# Editing a minibinder against a predicted methylated DNA-protein cysteine methyltransferase

Target sequence: MTQPGDKSISPFTRRVLNVIDQIPAGRVMSYGAIGDRVGGSARQVGHVMTTCAEETHWHRVVYADGTPASCHAGRALDLLRAEATPMRGNRVDMARAQWQGAPDHSGVDG

Starting binder sequence: GVNVTKEEFEAMSEDEKFAVVDKIMDEIENLFKKQYPEEIKKIKTHEAMMKLFAKFKEENREEINKKLLNEGIREFAEKYRPFFLFA

Co-folded model of the target and the binder:
């Protein structure tokens, strides 16, 4: 187990962290969608979330049904609401909020 | 399935350890799906699925511990567990 911020992290981990960092406020990606984008599994993305992602927008990574990440006992939900993320109750409204990745034009934020 | 001694596991990198655990967890999830096929069909949320999986783990503790092979793997699995049935 490496120290937080250690630059010896794997290329896969770096790609996952980069994708997470790109997710705009008010948008999310599911673990599976991130996995598809970087060439790995949802479980591998989850591993990155639990070991390396604390300095990223980890709260914007959700389950496919919109359930927030279980880290920090509900803090993800509070952060998502603070960013005006479309919600259905305590889950993200994935039809409205799921980000499709690397769009060329992501600067139009409300 | 997976056949790794404690010594072999402890010598692995973190990524290699995860790959071993990931494969074992996939086997455990497949047993879960076989045991509760009708219940799983009715479940529509991650939270409800995790509650059913927690029940499965409690009811099948000994079999699951066998699949985890040794204490090194079991300890690692406790640190690095998200189960992504709705990924």
């Amino acid at each position: 187990m490496t120290q937080p911020g250690d630059k010896s992290i794997s290329p896969f981990t770096r790609r996952v962290l980069n994708v997470i960092d790109q997710i705009p406020a008010g948008r999310v990606m599911s673990y599976g969608a991130i996995g598809d984008r970087v060439g790995g599994s949802a479980r591998q993305v989850g591993h990155v979330m639990t070991t390396c992602a604390e300095e990223t927008h980890w709260h914007r990574v959700v389950y496919a049904d919109g359930t927030p990440a279980s880290c920090h006992a509900g803090r993800a939900l509070d952060l998502l609401r603070a960013e005006a993320t479309p919600m259905r109750g305590n889950r993200v409204d994935m039809a409205r909020a799921q980000w499709q990745g690397a769009p060329d034009h992501s600067g139009v934020d409300g | 399935g997976v056949n790794v001694t404690k010594e072999e596991f402890e010598a692995m990198s973190e990524d290699e350890k995860f790959a071993v655990v990931d494969k074992i967890m996939d086997e455990i999830e497949n047993l879960f799906k076989k045991q509760y096929p009708e219940e799983i069909k009715k479940i529509k949320t991650h939270e409800a699925m995790m509650k059913l999986f927690a029940k499965f783990k409690e009811e099948n503790r000994e079999e699951i511990n066998k699949k985890l092979l040794n204490e090194g793997i079991r300890e690692f699995a406790e640190k690095y567990r998200p189960f992504f049935l709705f990924a």

The target was a predicted methylated DNA-protein cysteine methyltransferase from Actinomycetes, or possibly one domain of it. The site combined a helical face bearing Arg43, Gln44, Gly46 and His47 with nearby Tyr31 and a loop running through Tyr63, Ala64, Asp65 and Thr67.

The 87-residue binder began with Asp22, Asp26 and Glu29, all on helix 2, forming salt bridges to target Arg43. Its Phe18 and Tyr80 lay against the same helical face, while its His46 reached the loop. All structures and binding effects described here were predicted by computation, and none was measured. Each round edited the baseline, meaning the best binder so far, and was compared with it.

## Round 1: leucine 69 to serine and tyrosine 80 to leucine

Binder Leu69 sat in a loop without lasting target contact, while Tyr80, on helix 5, rested against target His47. With serine and leucine in their places, computed binding went up, and both edits entered the baseline.

Leu80 reached target Arg43 as well as His47, and Ser69 stayed off the interface. Binder Thr45 lost contact with target Arg91, and binder Phe84 with target Arg43. The smaller, branched leucine may have fitted the helical face better, though this round did not separate the two edits.

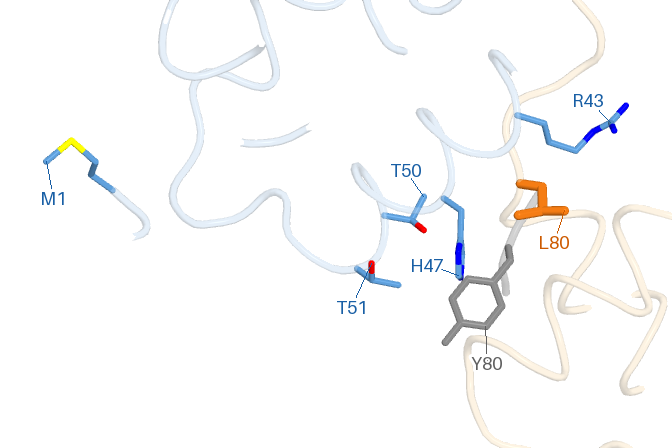
Tyrosine 80 to leucine, with the old side chain in gray, the new one in orange, and target Met1, Arg43, His47, Thr50 and Thr51 in blue. Here and below, any dashes link polar atoms that lie close in one sampled model; only those that persist from model to model count as bonds in the text.

## Round 2: leucine 80 to phenylalanine

Binder Leu80, which spanned target Arg43 and His47, became phenylalanine. The variant came out behind in the prediction, so leucine stayed.

Phe80 touched only target His47, as tyrosine had. Both rings missed target Arg43, suggesting that leucine's shape mattered more here than hydrophobic bulk.

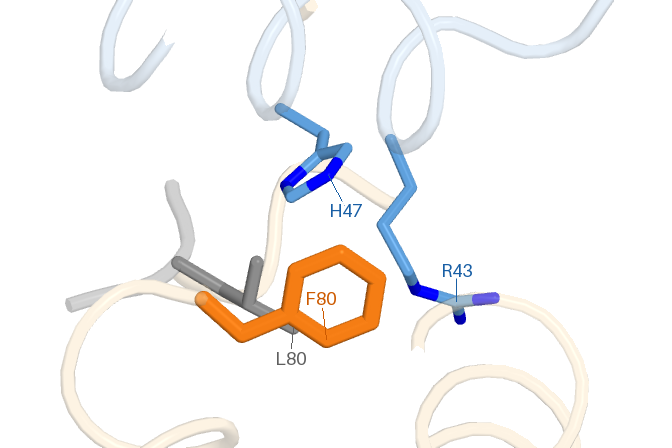
Leucine 80 to phenylalanine, beside target Arg43 and His47.

## Round 3: arginine 81 to leucine

Binder Arg81, on helix 5, had no persistent contact with the target. Changing it to leucine left computed binding about level, and the edit was not kept.

Leu81 also stayed clear of the target, so the positive charge appeared dispensable.

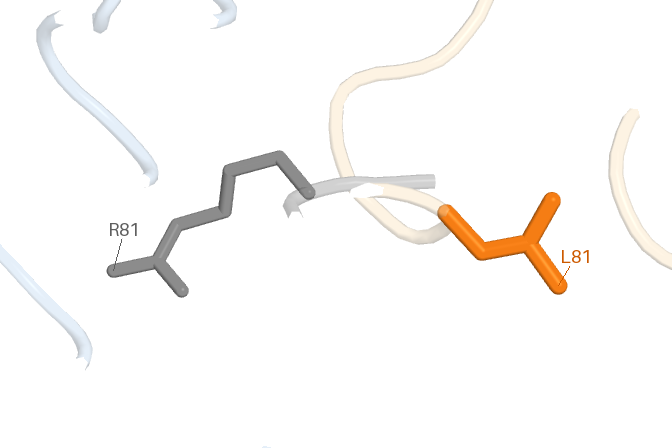
Arginine 81 to leucine, with the old binder overlaid on the new pose and no target residue near enough to draw.

## Round 4: methionine 25 to tyrosine and histidine 46 to leucine

Binder Met25, on helix 2, lay against target Arg43. Binder His46, on helix 4, touched target Tyr63 and made a backbone hydrogen bond with target Asp65. The predicted effect of the paired edits was negative, and the baseline stood.

Tyr25 and Leu46 preserved those contacts, and Leu46 added target Thr67. Binder Thr45 and Phe86 also picked up target Arg91 and Ala64, respectively. The contacts therefore did not explain the decline, and neither edit could be blamed alone.

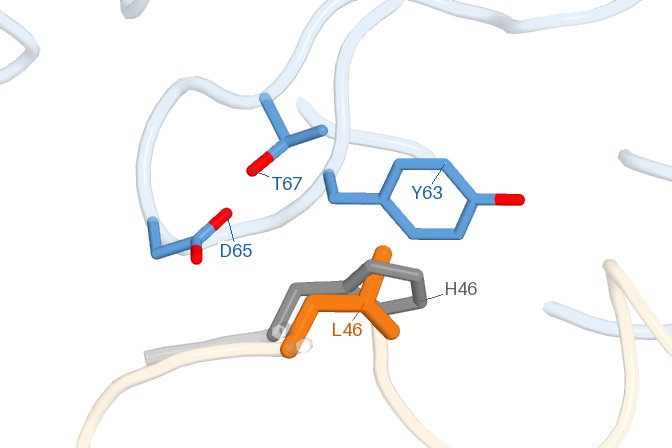
Histidine 46 to leucine, with target Tyr63, Asp65 and Thr67.

## Round 5: phenylalanine 86 to tyrosine

This edit added a hydroxyl to binder Phe86, a loop residue with no regular partner on the target. The predicted effect was neutral, and phenylalanine remained.

Tyr86 settled against target Ala64, but touching that small residue apparently added little.

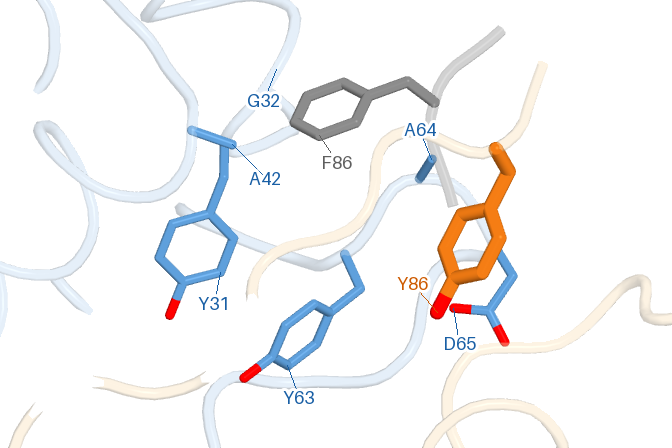
Phenylalanine 86 to tyrosine, among target Tyr31, Gly32, Ala42, Tyr63, Ala64 and Asp65.

## Round 6: aspartate 22 to glycine

Glycine replaced binder Asp22, which formed a salt bridge with target Arg43. Computed binding went down sharply, and the edit was dropped.

The binder could no longer be placed on the target with confidence. Glycine removed a carboxylate that complemented the arginine, and its flexibility tends to destabilize helices. Either effect could have contributed.

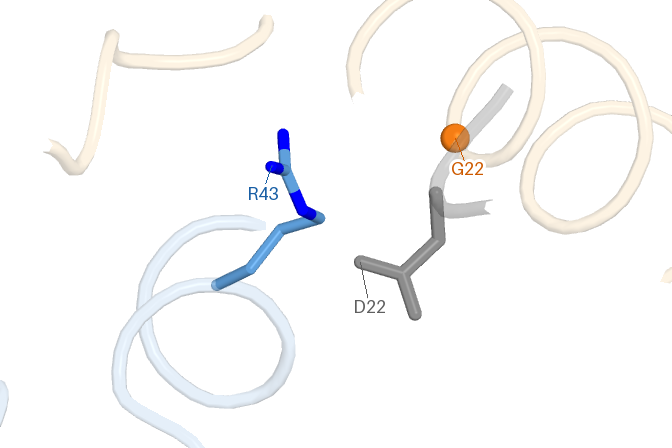
Aspartate 22 to glycine, with target Arg43.

## Round 7: glutamate 14 to leucine

Binder Glu14, on helix 2, leaned against target His47. With leucine there, the design was far less likely to bind, by the model, and glutamate was retained.

Leu14 met target Thr51 instead. Binder Phe18 also gained that threonine while losing target Arg43 and Gln44, and binder Asp22 acquired a hydrogen bond to target His47. Together these changes suggested that helix 2 had slid along the site into a poorer position.

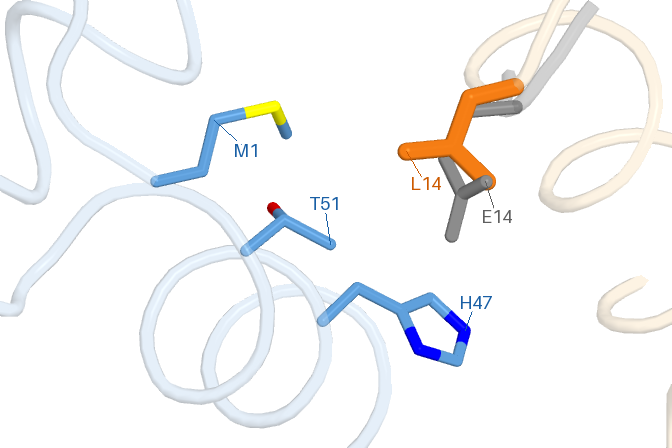
Glutamate 14 to leucine, with target Met1, His47 and Thr51.

## Round 8: histidine 46 to arginine and arginine 81 to glutamate

Binder His46 contacted target Tyr63 and had its backbone hydrogen bond with target Asp65, while binder Arg81 lay outside the interface. The double variant came out about even in the prediction and was not carried forward.

Arg46 kept the histidine's contacts, and Glu81 found no partner. The preserved interactions fitted the level result, although opposing effects could have cancelled.

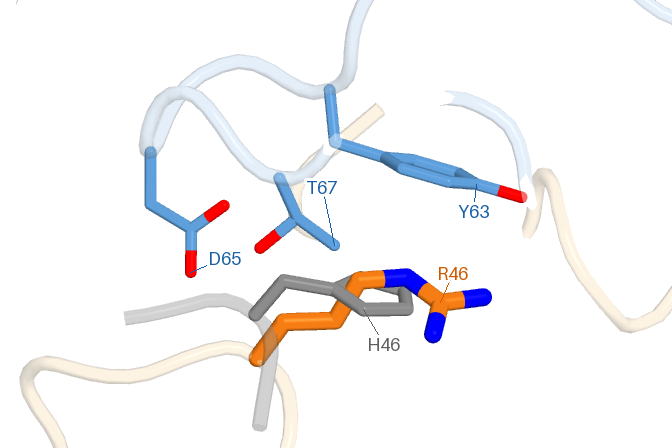
Histidine 46 to arginine, near target Tyr63, Asp65 and Thr67.

## Round 9: phenylalanine 18 to histidine

Binder Phe18, on helix 2, covered target Arg43, Gln44 and His47. The predicted effect of histidine was strongly negative, so the baseline held.

No reliable bound arrangement emerged. The smaller, more polar ring probably could not replace the nonpolar surface that phenylalanine laid across the target helix.

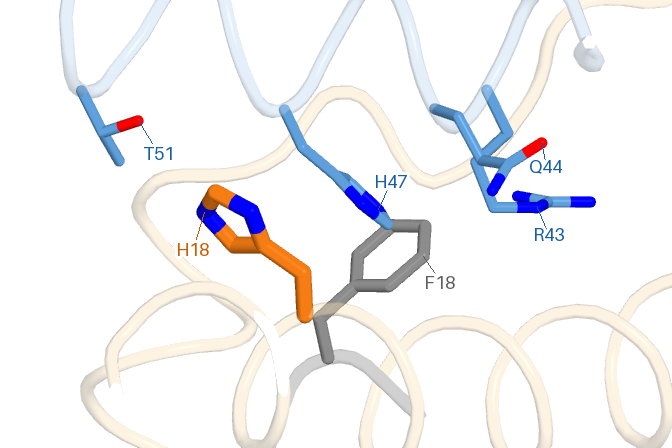
Phenylalanine 18 to histidine, with target Arg43, Gln44, His47 and Thr51.

## Round 10: phenylalanine 84 to methionine

Binder loop residue Phe84 had touched the target in the starting design but no longer did so consistently in the baseline. The methionine variant came out ahead in the prediction and became the baseline.

Met84 made no lasting contact either, leaving the gain unexplained by direct interactions. A flexible side chain may have helped the surrounding loop settle.

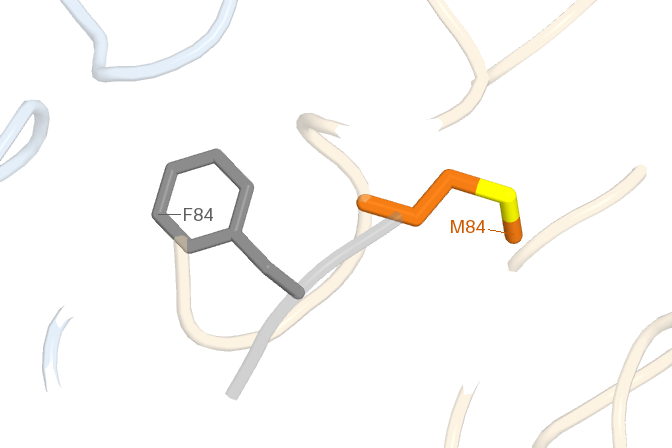
Phenylalanine 84 to methionine, with the old binder superimposed on the new pose and no target residue within drawing range.

## Round 11: alanine 87 to isoleucine

Ala87, at the binder's C terminus, touched target Tyr63 and shared a backbone-to-backbone hydrogen bond with target Gly32. Computed binding went down with isoleucine, and alanine stayed.

Ile87 only grazed target Ala64, and binder Pro82 lost target Tyr63. Binder Phe86 gained target Tyr31 and Ala42, and binder Asp22 added a backbone hydrogen bond to target Arg43, but these did not compensate. The bulkier side chain probably kept the terminal backbone from tucking in.

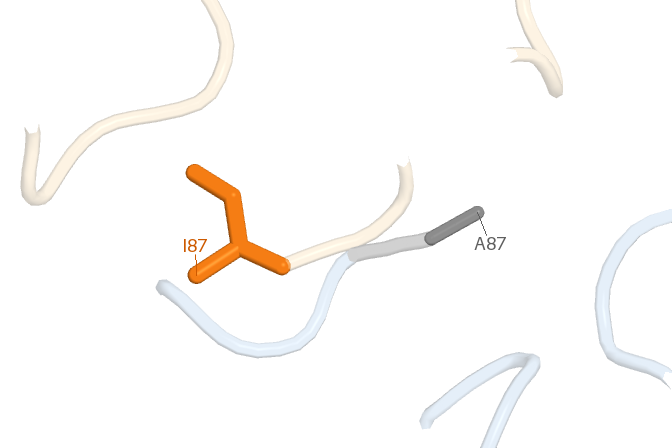
Alanine 87 to isoleucine, with the old binder overlaid on the new pose and no target residue close enough to show.

## Round 12: histidine 46 to arginine and phenylalanine 76 to tyrosine

In this baseline, binder His46 touched target Tyr63 and Thr67 and kept its backbone hydrogen bond with target Asp65. Binder Phe76, on helix 5, rested on target His47. The pair of edits came out far behind in the prediction and was discarded.

Arg46 merely lay against target Asp65. Target His47 was only brushed by Tyr76, lost binder Leu80 and gained a hydrogen bond with binder Asp15. Because Arg46 had been tolerated in round 8, the tyrosine hydroxyl was a plausible cause, but the different baseline and partner edit left that unproven.

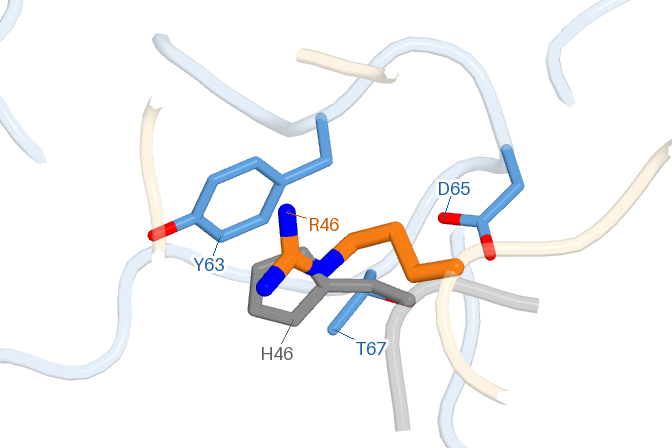
Histidine 46 to arginine, shown with target Tyr63, Asp65 and Thr67.

## Round 13: phenylalanine 76 to alanine

This edit removed the ring that binder Phe76 held against target His47. By the model, the design became much less likely to bind, and phenylalanine was kept.

Ala76 did not stay in touch with the target, and binder Leu80 lost target Arg43. The ring seemed both to cover the histidine and to help position helix 5.

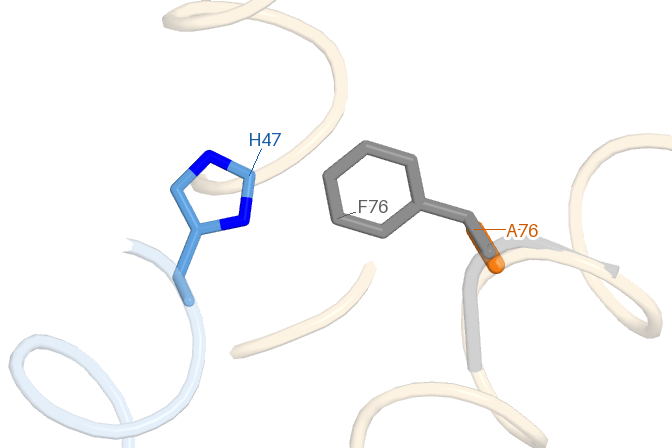
Phenylalanine 76 to alanine, with target His47.

## Round 14: aspartate 15 to tyrosine

Binder Asp15, on helix 2, made only glancing contact with target Ser10. Tyrosine had a negative predicted effect and was not adopted.

Tyr15 lay against target His47. That histidine already had binder side chains around it, so another ring may have crowded them, though the contacts alone did not account for the loss.

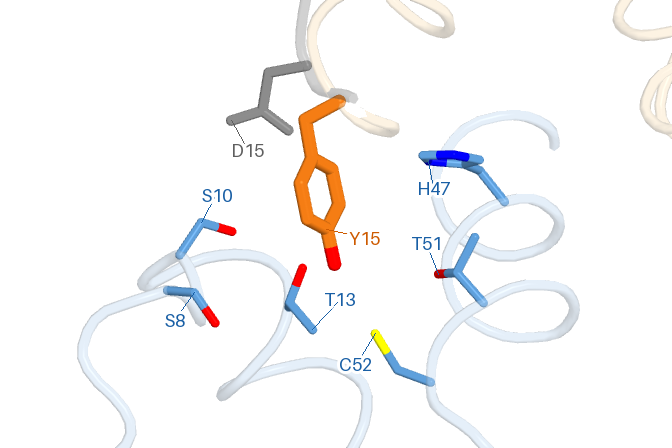
Aspartate 15 to tyrosine, with target Ser8, Ser10, Thr13, His47, Thr51 and Cys52.

## Round 15: arginine 81 to isoleucine

Isoleucine replaced binder Arg81, which still lacked a stable target partner. Computed binding went up, and the edit joined the baseline.

Ile81 did not engage the target, so contacts offered no explanation. Leucine, and glutamate in a paired edit, had made little difference, which argued against charge removal alone. Isoleucine's branching near the backbone may have shaped the adjoining loop, but Met84 had also arrived since those rounds.

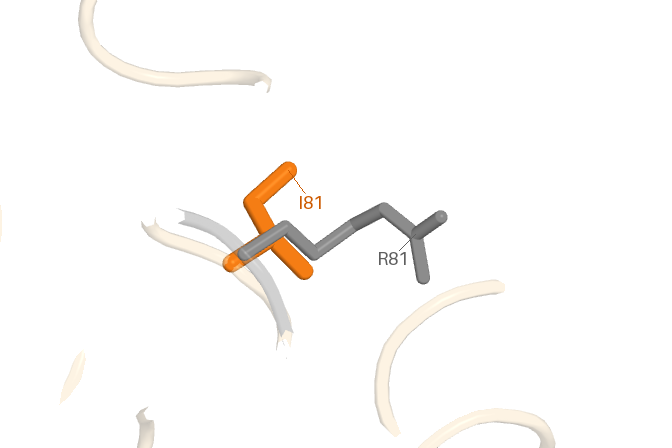
Arginine 81 to isoleucine, with no target residue near enough to draw.

## Round 16: aspartate 26 to glutamate and phenylalanine 83 to tryptophan

Binder Asp26 formed a salt bridge with target Arg43, and binder loop residue Phe83 nestled among target Tyr31, Arg43, Gly46 and Tyr63. With both side chains enlarged, the design came out far behind in the prediction, and neither edit was kept.

Glu26 scarcely met the arginine, and Trp83 had no settled contact, while binder Met84 took up target Tyr31 and Tyr63. Target His47 lost binder Phe76 and Leu80 and gained a hydrogen bond with binder Asp15. Both edits preserved chemical class, so size or geometry was the likely problem, although their shares could not be separated.

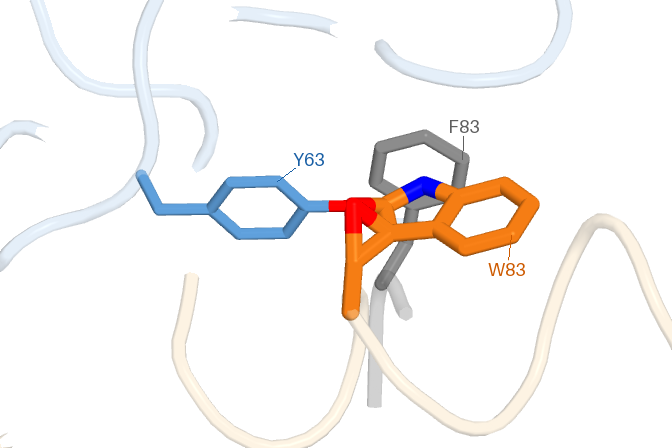
Phenylalanine 83 to tryptophan, with target Tyr63 and the old binder overlaid on the new pose.

## The final design

The best design came from round 15 and carried leucine 69 to serine, tyrosine 80 to leucine, arginine 81 to isoleucine and phenylalanine 84 to methionine. It came out far ahead of the start in the prediction, with a confidently modelled interface.

Final binder sequence: GVNVTKEEFEAMSEDEKFAVVDKIMDEIENLFKKQYPEEIKKIKTHEAMMKLFAKFKEENREEINKKLSNEGIREFAEKLIPFMLFA

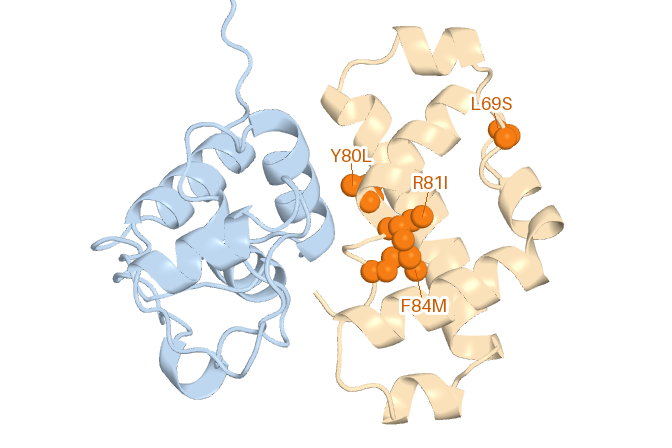
The whole final complex, with the target in pale blue, the binder in pale orange and side chains that differ from the start as orange spheres.

## What this target wanted from a binder

The predictions favored surrounding target Arg43 with both negative charge and nonpolar surface. Binder Asp22, Asp26 and Glu29 supplied salt bridges, while Phe18, Met25, Leu80 and Phe83 supplied packing. Against target His47, they favored phenylalanine at binder positions 18 and 76, leucine over an aromatic ring at 80, and glutamate over leucine at 14.

Around target Tyr31 and Tyr63, the favored design kept binder Phe83 and a small Ala87, whose backbone hydrogen-bonded to target Tyr31, Gly32 and Ala64. Binder His46, Pro82 and Phe86 completed the contact with the target loop. Just outside the interface, binder Ile81 and Met84 each improved computed binding.

The predictions argued against glycine at binder position 22, histidine at 18, alanine at 76, added bulk at 15 or 87, and enlarging 26 and 83 together. Extra contacts alone were a poor guide: the model favored preserving the acidic and aromatic anchors while adjusting the residues beside them.